Tuning a helical minibinder against a DUF4143 domain-containing protein

Target sequence: MPKIYINDSGLASNLVSFSSDTGKFMENLVFLELKKKELAGISEVYYWKDYQSKEIDFVVREDLRIKQLIQVTHANARDEIEKREIKTLLKASKELACKNLLVITWDYEDEESTEGKKIKFIPL

Starting binder, 94 residues: SLIKKIFKKYRGSKNPESVQLLLYFIYAYERNDEELQEIILEAFSKAGEDIFEEAEELLRKAAKDLGIPEKEAEKMLSSLKKLREEYLRRRAAQ

Here is the predicted structure of the unmutated complex.
């Protein structure tokens, strides 16, 4: 069952953990930015997971609607982004009725249209 | 980007919390974002003082190794020391 899950609200347990994994480092920085907005009362941060354990790293909710879906991936070019990452993003977009789709990359910037939806790729 | 260079250089460090503190500080510093600095203070509120001392040492080393101009390095270090002073102030108030 795909469901939106609350990210852990414990700042110390989530933010002080260091990992040499580049993807986790990227996720931690994105989380820091999103948490700032959450603490300011602007938005809420969740993650999404379907029953096949496919995930969207961050789901941003604002004013009781899903405003943005964010995938984070260590990629420097389009062909380094796995097809399943895009597929999962499109599936979640349909299920959550959210067309604002963002992929945070290491060093790749672009925008593409797939299935009538725009996906932005923005480097960290 | 400085944060990416620091991450690559220090990701194998034996001082992982200090590296994480430094990376968050650099991120917040480059954006002149005091709200992010507040989040950093809360996240590290229970960390030992040695974590801040080590982060300052890592910043000094990184500035030298990466060729950061002395004036810019001094500004960043002064800002990190102010963050540490606030951490100490809050710790003393507990």
């Amino acid at each position: 069952m795909p469901k939106i899950y609350i990210n852990d609200s414990g700042l110390a347990s989530n933010l002080v953990s260091f990992s040499s994994d580049t993807g986790k480092f990227m996720e931690n920085l994105v989380f820091l930015e999103l948490k700032k907005k959450e603490l300011a009362g602007i938005s809420e941060v969740y993650y999404w997971k379907d029953y096949q354990s496919k995930e969207i790293d961050f789901v941003v909710r604002e004013d009781l609607r899903i405003k943005q879906l964010i995938q984070v991936t260590h990629a420097n070019a389009r062909d380094e982004i796995e097809k399943r990452e895009i597929k999962t993003l499109l599936k979640a977009s349909k299920e959550l009725a959210c067309k604002n789709l963002l992929v945070i990359t290491w060093d790749y910037e672009d925008e593409e249209s797939t299935e009538g939806k725009k996906i932005k790729f923005i480097p960290l | 980007s400085l944060i990416k260079k620091i991450f690559k250089k220090y990701r194998g460090s034996k001082n992982p919390e200090s590296v994480q503190l430094l990376l968050y500080f650099i991120y917040a510093y480059e954006r002149n974002d005091e709200e992010l600095q507040e989040i950093i203070l809360e996240a590290f509120s229970k960390a030992g003082e040695d974590i801040f001392e080590e982060a300052e040492e890592l910043l000094r080393k990184a500035a030298k190794d990466l060729g950061i101009p002395e004036k810019e390095a001094e500004k960043m270090l002064s800002s990190l020391k102010k963050l540490r002073e606030e951490y100490l102030r809050r710790r003393a108030a507990q």

The site is a mostly helical face of the target. Leu11, Leu15, Phe25, Leu29 and Leu32 supply hydrophobic surface, with Glu33 and Lys36 as charged neighbours and Phe18, Ser19, Ser20 and Trp106 on loops. The binder covers it with its first three helices. Every structure here is modelled, and every statement about binding comes from a prediction for that interface, not a measurement.

All mutations are in the binder, and target residues are marked as such. Each mutant is made from and compared with the current lead, initially the starting binder.

1. p.Tyr24Leu/p.Ala43Asp. Tyr24, in helix 2, lies against target Leu15, Asn28, Leu29 and Leu32 and hydrogen-bonds to that Leu15's backbone. Ala43, in helix 3, touches target Leu11 and Leu15. The mutant is predicted to bind more weakly. Leu24 reaches only target Leu15, and Asp43 sits against target Ala12 and Leu15. Either lost ring coverage or a charge on nonpolar surface could be responsible.

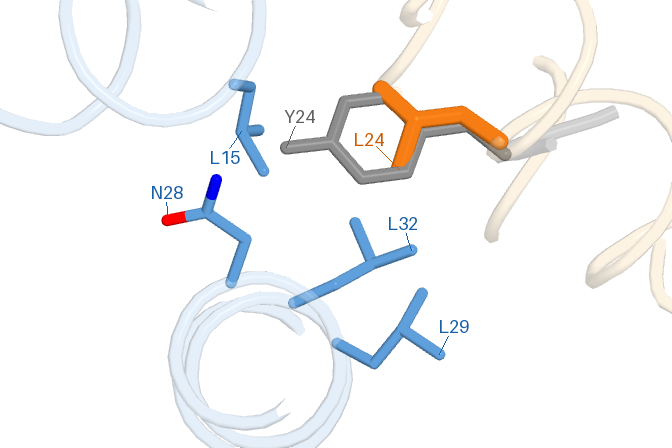
Binder p.Tyr24Leu beside target Leu15, Asn28, Leu29 and Leu32, with the old side chain gray, the new one orange and target residues blue. Here and below, any dashes link polar atoms that lie close in one sampled model; only those that persist from model to model count as bonds in the text.

2. p.Phe7Ala/p.Gln20Asn/p.Asp33His. Phe7, in helix 1, contacts target Phe18, Ser20, Thr22 and Phe25. Gln20, in helix 2, rests on target Phe18, and loop residue Asp33 salt-bridges to target Lys36. The modelled interaction gets much weaker. Ala7 only grazes target Trp106, Asn20 hydrogen-bonds to the target Leu15 backbone, and His33 touches target Lys36 without a salt bridge. Removing the Phe7 ring is a plausible cause, though not an isolated one.

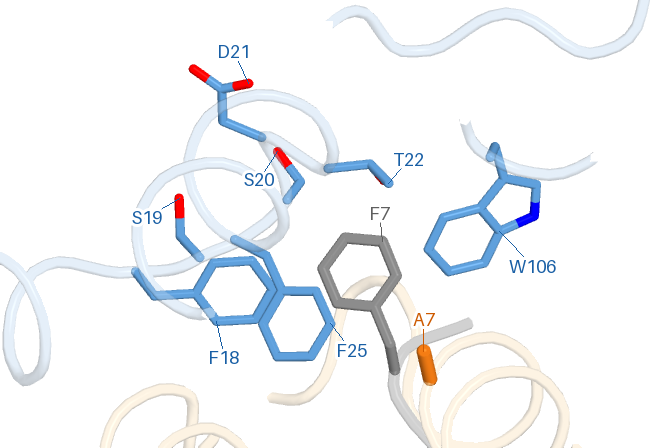
Binder p.Phe7Ala with target Phe18, Ser20, Thr22, Phe25 and Trp106.

3. p.Ile3Val/p.Ile39Leu/p.Ala43Met. Ile3, in helix 1, meets target Phe25 and Leu29. In helix 3, Ile39 touches target Leu32, Lys36 and Leu39, while Ala43 faces target Leu11 and Leu15. This is expected to be a stronger binder and becomes the current lead. Val3 keeps the same partners, Leu39 lies on target Leu32 and Lys35, and Met43 spans target Leu15 and Leu32. Methionine may fill hydrophobic space that alanine leaves empty, but the three mutations share the credit.

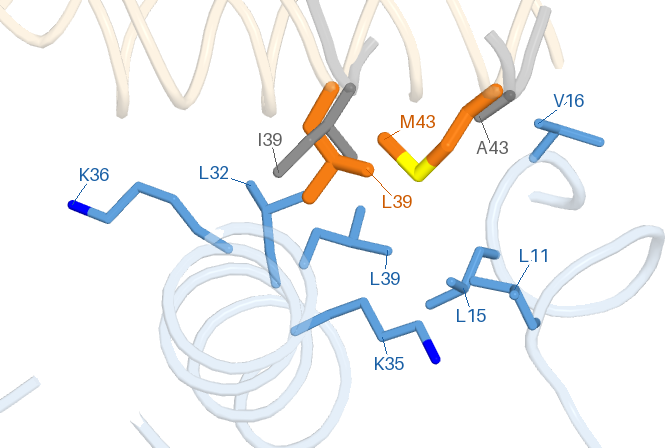
Binder p.Ile39Leu/p.Ala43Met among target Leu11, Leu15, Leu32, Lys35, Lys36 and Leu39.

4. p.Arg11Lys/p.Glu17Lys. Loop residue Arg11 touches target Ser20 and hydrogen-bonds to target Thr22, whereas Glu17, in helix 2, merely brushes target Val16. Predicted binding is about the same, so the current lead stays. Lys11 reproduces arginine's contacts, and position 17 is probably too peripheral for its charge to matter.

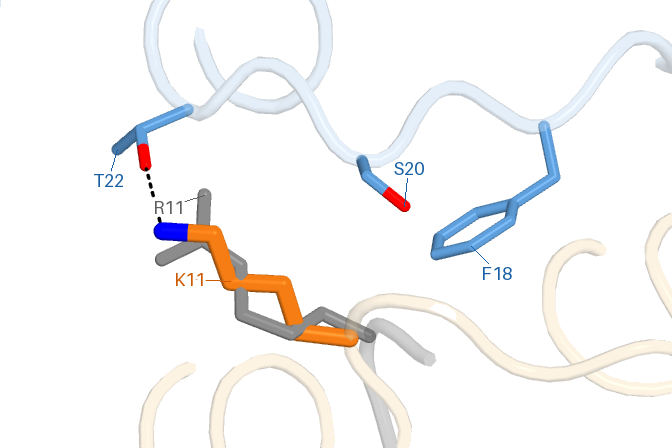
Binder p.Arg11Lys near target Phe18, Ser20 and Thr22.

5. p.Tyr10Leu/p.Tyr27Phe. Tyr10, in helix 1, hardly reaches target Phe18. Tyr27, in helix 2, sits on target Leu29 and Glu33 and hydrogen-bonds to the latter. The calculation has no real preference, and neither mutation is kept. Leu10 remains marginal, while Phe27 holds target Leu29 but loses target Glu33, suggesting that the hydroxyl is dispensable.

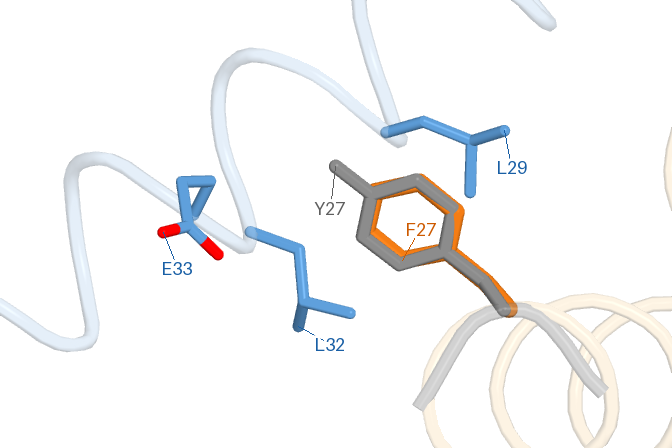
Binder p.Tyr27Phe with target Leu29, Leu32 and Glu33.

6. p.Lys4His/p.Asp33Glu. Lys4, in helix 1, lies along target Trp106 and Leu124 and hydrogen-bonds to the tryptophan's backbone. Asp33 pairs with target Lys36. The combination is strongly disfavored by the calculation. Binder Glu33 preserves the salt bridge, but His4 keeps only the contact with target Trp106, without the hydrogen bond. That points to lysine's long reach and terminal amine.

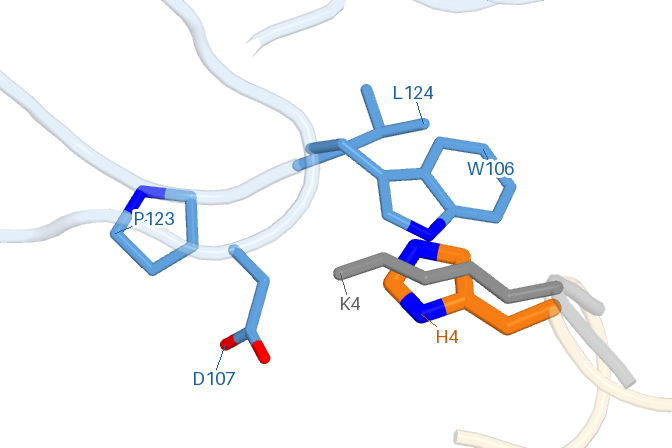
Binder p.Lys4His beside target Trp106, Asp107, Pro123 and Leu124.

7. p.Val3Met/p.Glu17Met. Val3 contacts target Phe25 and Leu29, and Glu17 skims target Val16. The mutant is predicted to bind more tightly and takes over as the current lead. Met3 touches just target Phe25, and Met17 barely meets target Leu15, so the direct contacts do not explain the gain. A slight reseating may: Gln20 now hydrogen-bonds to the target Ser19 backbone, Tyr24 gains target Phe25 and binder Leu39 gains target Leu11, although Phe7 leaves target Phe18.

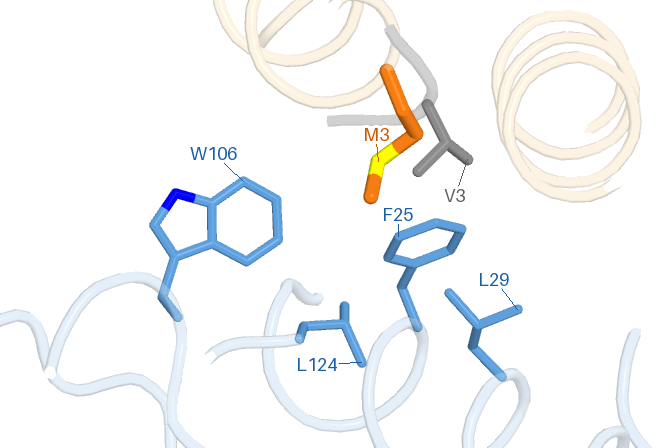
Binder p.Val3Met with target Phe25, Leu29, Trp106 and Leu124.

8. p.Arg11Lys/p.Ser13Lys. In the current lead, neither of these loop residues holds a consistent contact with the target. The modelled interaction is essentially unchanged, and the pair is not carried forward. Lys11 just brushes target Thr22 and Lys13 finds no lasting partner, so this loop probably contributes little.

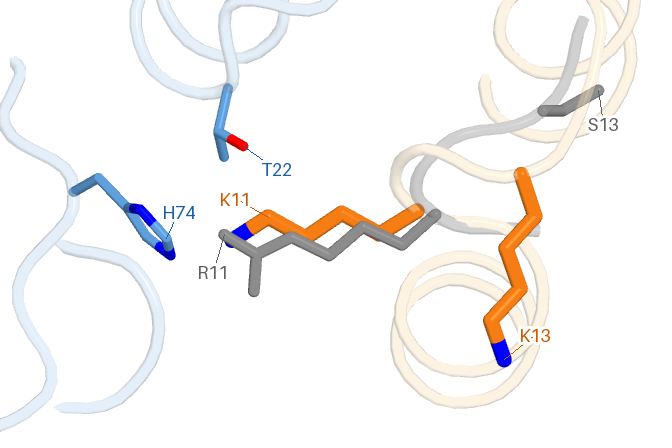
Binder p.Arg11Lys/p.Ser13Lys with target Thr22 and His74.

9. p.Lys4Leu/p.Glu35Tyr. Lys4 has its hydrogen bond and side-chain contact with target Trp106, and Glu35, in helix 3, lies against target Lys36. Together the mutations are expected to hurt badly. Leu4 still touches the tryptophan but cannot donate the hydrogen bond. Tyr35 contacts target Lys36 and Leu39, yet removes a negative charge beside the lysine. Both polar losses may count.

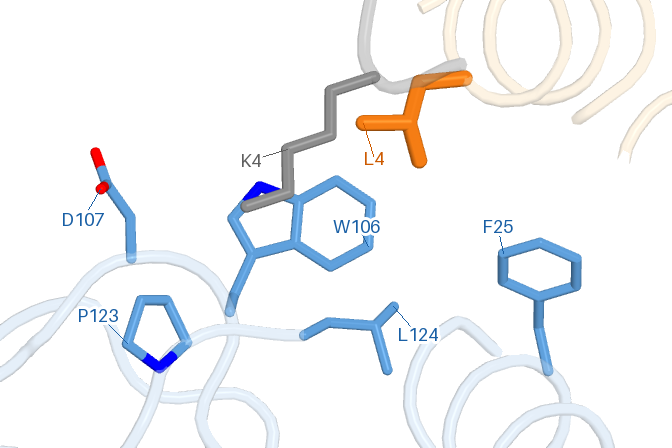
Binder p.Lys4Leu near target Phe25, Trp106, Asp107 and Leu124.

10. p.Gln20Arg/p.Asp33Phe/p.Leu36Val. Gln20 touches target Phe18 and Phe25 and bonds to the target Ser19 backbone. Asp33 pairs with target Lys36, and Leu36, in helix 3, rests on target Leu32. A much weaker binder is expected. Arg20 adds a backbone hydrogen bond to target Ser20, Phe33 spreads over target Leu32, Glu33 and Lys36, and Val36 retains target Leu32. The extra contacts may not repay the lost salt bridge and smaller side chain at 36.

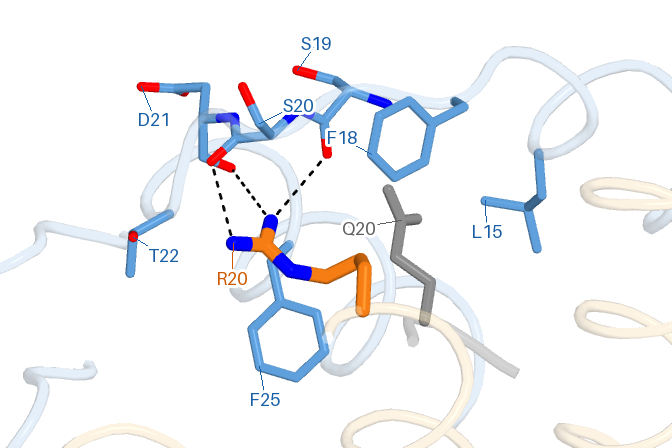
Binder p.Gln20Arg with target Phe18, Ser19, Ser20 and Phe25.

11. p.Phe7His/p.Asp33Glu. Phe7 now sits against target Thr22 and Trp106, and Asp33 bridges to target Lys36. Predicted binding hardly moves, leaving the current lead in place. His7 keeps both neighbours and hydrogen-bonds to the threonine, while binder Glu33 maintains the salt bridge. Glutamate's tolerance here makes p.Lys4His the likelier culprit in mutant 6.

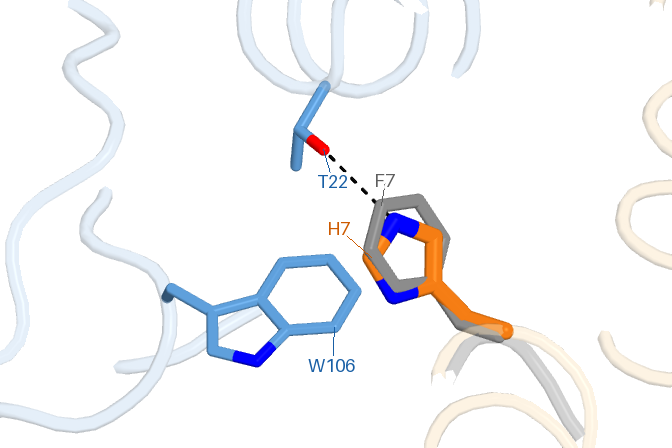
Binder p.Phe7His with target Thr22 and Trp106.

12. p.Gln20Gly/p.Tyr24Phe/p.Tyr27Asp. Along helix 2, Gln20 engages target Phe18, Ser19 and Phe25; Tyr24 covers target Phe25, Asn28, Leu29 and Leu32; and Tyr27 meets target Leu29 and Glu33. The mutant is predicted to bind far more weakly. Gly20 scarcely touches target Phe18, Phe24 trades target Phe25 and Leu32 for that same residue, and Asp27 keeps only target Leu29. Thinner packing is a likely cause, and glycine may also destabilize the helix.

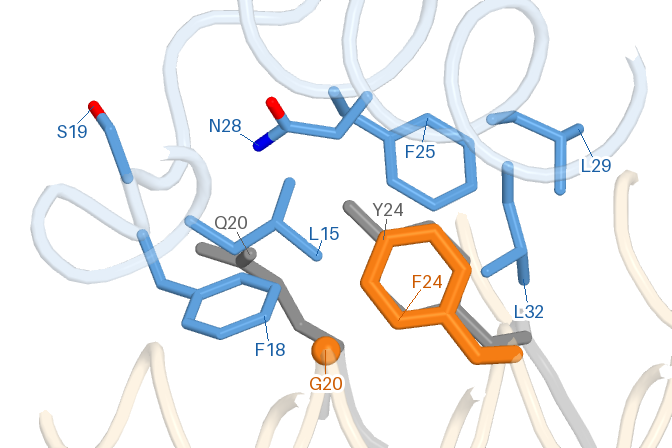
Binder p.Tyr24Phe/p.Gln20Gly with target Phe18, Ser19, Phe25, Asn28, Leu29 and Leu32.

13. p.Met17Asn/p.Leu36Glu/p.Lys46Gln. Met17 grazes target Leu15, Leu36 lies on target Leu32, and loop residue Lys46 touches target Ala12. The calculation disfavors this set by a wide margin. Asn17 picks up target Phe18, and Gln46 nearly loses target Ala12. Glu36 gains a salt bridge to target Lys36 but sits near like-charged target Glu33, and Tyr24 loses target Leu32. A carboxylate probably suits this leucine-facing position poorly.

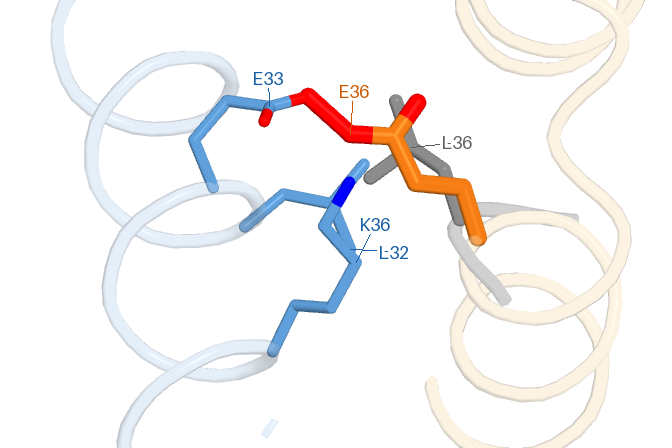
Binder p.Leu36Glu beside target Leu32, Glu33 and Lys36.

14. p.Glu35Phe/p.Glu42Asp/p.Phe44Trp. These helix 3 residues touch target Lys36, Leu11 and Leu15, respectively. The modelled interaction gets far weaker. Phe35 stays by target Lys36 without a complementary charge, the shorter Asp42 has no stable contact, and Trp44 moves to target Val16. Binder Leu39 also loses target Leu11 and Lys36, so the helix may be less well seated.

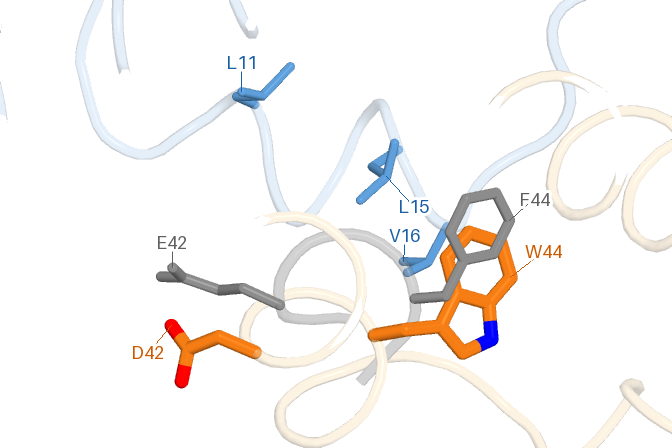
Binder p.Phe44Trp/p.Glu42Asp with target Leu11, Leu15 and Val16.

15. p.Tyr27Ile/p.Glu35Tyr. Tyr27 contacts target Leu29 and Glu33, and Glu35 neighbours target Lys36. The pair is expected to hurt a great deal. Ile27 keeps only target Leu29, Tyr35 remains against the lysine, and Tyr24 loses target Asn28. Since Phe27 does without the hydrogen bond in mutant 5, the missing ring at 27 or acid at 35 is the better explanation.

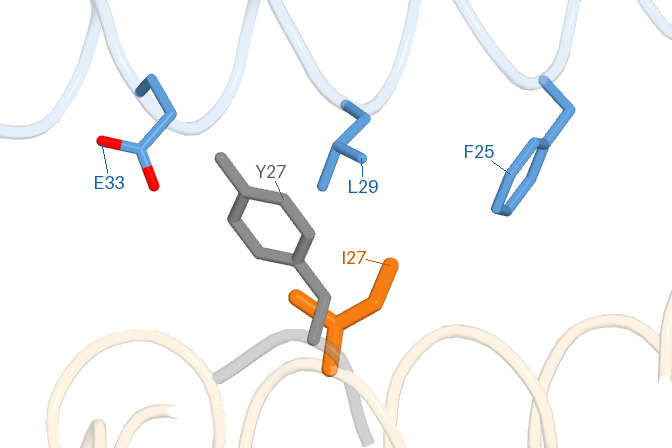
Binder p.Tyr27Ile near target Phe25, Leu29 and Glu33.

16. p.Met3Leu/p.Leu36Asp/p.Met43Ala. Met3 touches target Phe25, Leu36 touches target Leu32, and Met43 spans target Leu11, Leu15 and Leu32. This is expected to be a far weaker binder. The model cannot place it reliably, so its contacts are unknown. Plausibly, charging one partner of target Leu32 while shortening another undermines the hydrophobic core.

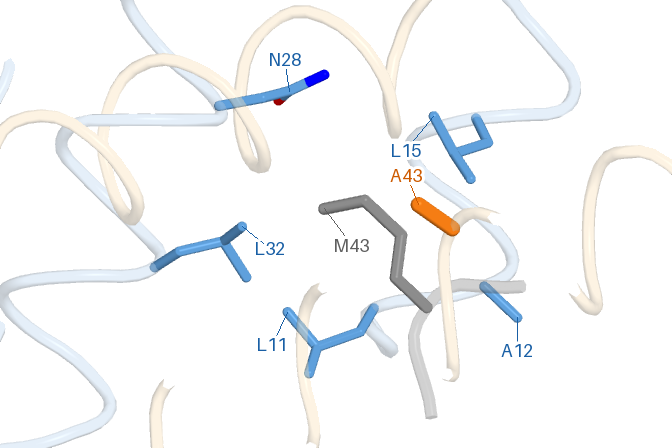
Binder p.Met43Ala, laid onto the current lead's pose, with target Leu11, Leu15 and Leu32.

17. p.Phe7Ile/p.Arg31Thr. Phe7 lies against target Thr22 and Trp106, while Arg31, in helix 2, only skims target Glu33. Much weaker binding is predicted. Ile7 keeps the tryptophan but swaps the threonine for target Phe25, and Thr31 makes no persistent contact. With histidine tolerated and alanine apparently not, position 7 may need a flat ring, though losing Arg31's charge could also matter.

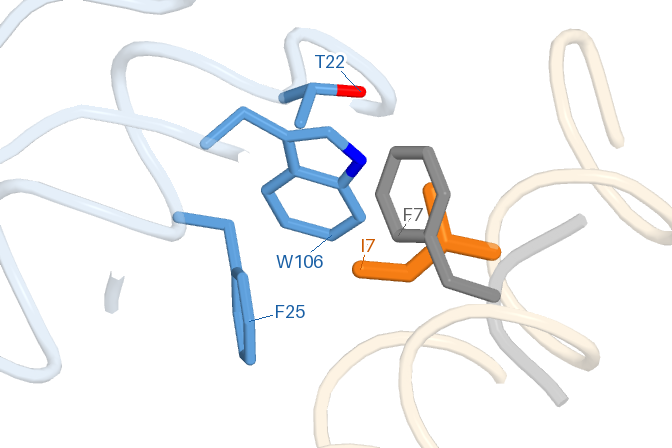
Binder p.Phe7Ile with target Thr22, Phe25 and Trp106.

18. p.Met3Trp/p.Leu36Gln. Met3 rests on target Phe25 and Leu36 on target Leu32. The mutant is heavily disfavored by the calculation. Trp3 reaches target Phe25, Leu29, Trp106 and Leu124, and Gln36 still meets target Leu32, but Tyr27 loses target Glu33. The bulky indole may displace the binder, or the polar amide may be a poor substitute for leucine.

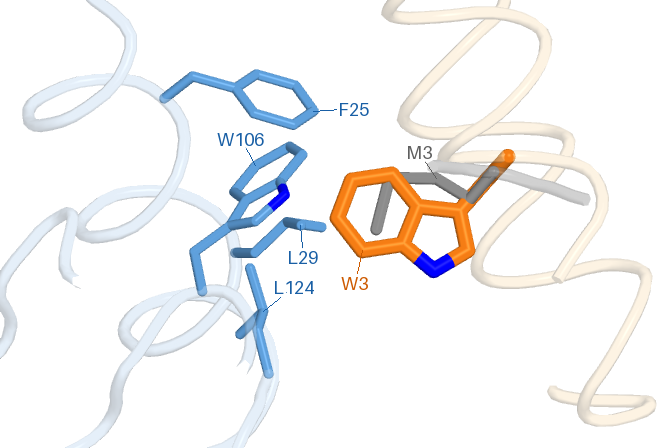
Binder p.Met3Trp among target Phe25, Leu29, Trp106 and Leu124.

19. p.Lys4His/p.Asp33Asn/p.Met43Arg. Lys4 bonds to the target Trp106 backbone, Asp33 pairs with target Lys36, and Met43 sits among target Leu11, Leu15 and Leu32. The predicted interaction gets much weaker, with no trustworthy binding pose. The mutations probably remove both polar anchors while pushing a charge toward the leucines.

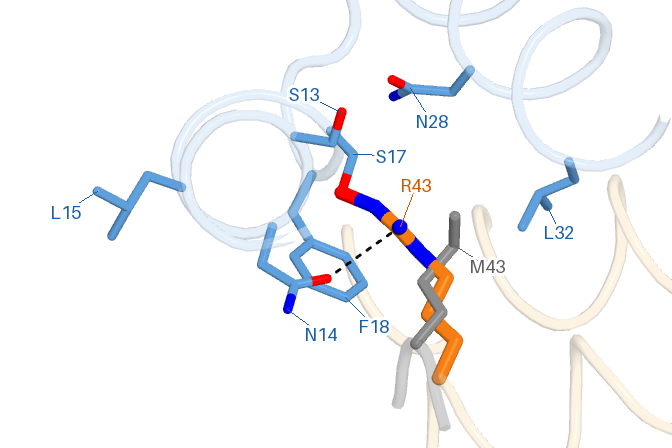
Binder p.Met43Arg with target Leu15, Phe18, Asn28 and Leu32.

The best design overall is mutant 7, which carries p.Ile3Met/p.Glu17Met/p.Ile39Leu/p.Ala43Met relative to the start. It is predicted to bind more tightly than the starting binder, with a confidently modelled interface.

Final sequence: SLMKKIFKKYRGSKNPMSVQLLLYFIYAYERNDEELQELILEMFSKAGEDIFEEAEELLRKAAKDLGIPEKEAEKMLSSLKKLREEYLRRRAAQ

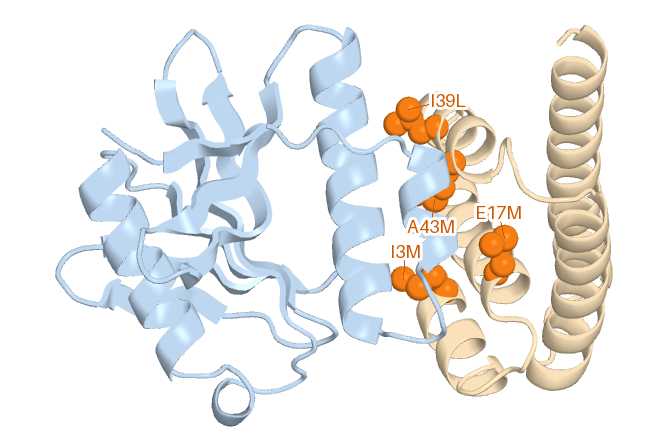
The whole final complex, with the target pale blue, the binder pale orange and side chains that differ from the start as orange spheres.

So what does this target want? No mutation is tested alone, so these preferences are inferences. The predictions favor a nonpolar core, with binder Leu36, Leu39 and Met43 over target Leu32, and the latter two also reaching target Leu11. Around it they favor rings: Tyr24 across target Phe25, Asn28, Leu29 and Leu32, Tyr or Phe at 27 on target Leu29, and Phe or His at 7 by target Thr22 and Trp106. Position 3 suits a moderately sized hydrophobic residue such as methionine against target Phe25.

At the edges, they favor Lys4 bonding to the target Trp106 backbone, Gln20 bonding to the target Ser19 backbone, and acids near target Lys36, meaning Asp or Glu at 33 and Glu at 35. Binder positions 10, 11 and 13 look permissive. The predictions argue against polar or charged residues at 36 and 43, aromatics at 35, replacing Lys4, removing the rings at 7, 24 or 27, and adding bulk merely to gain contacts.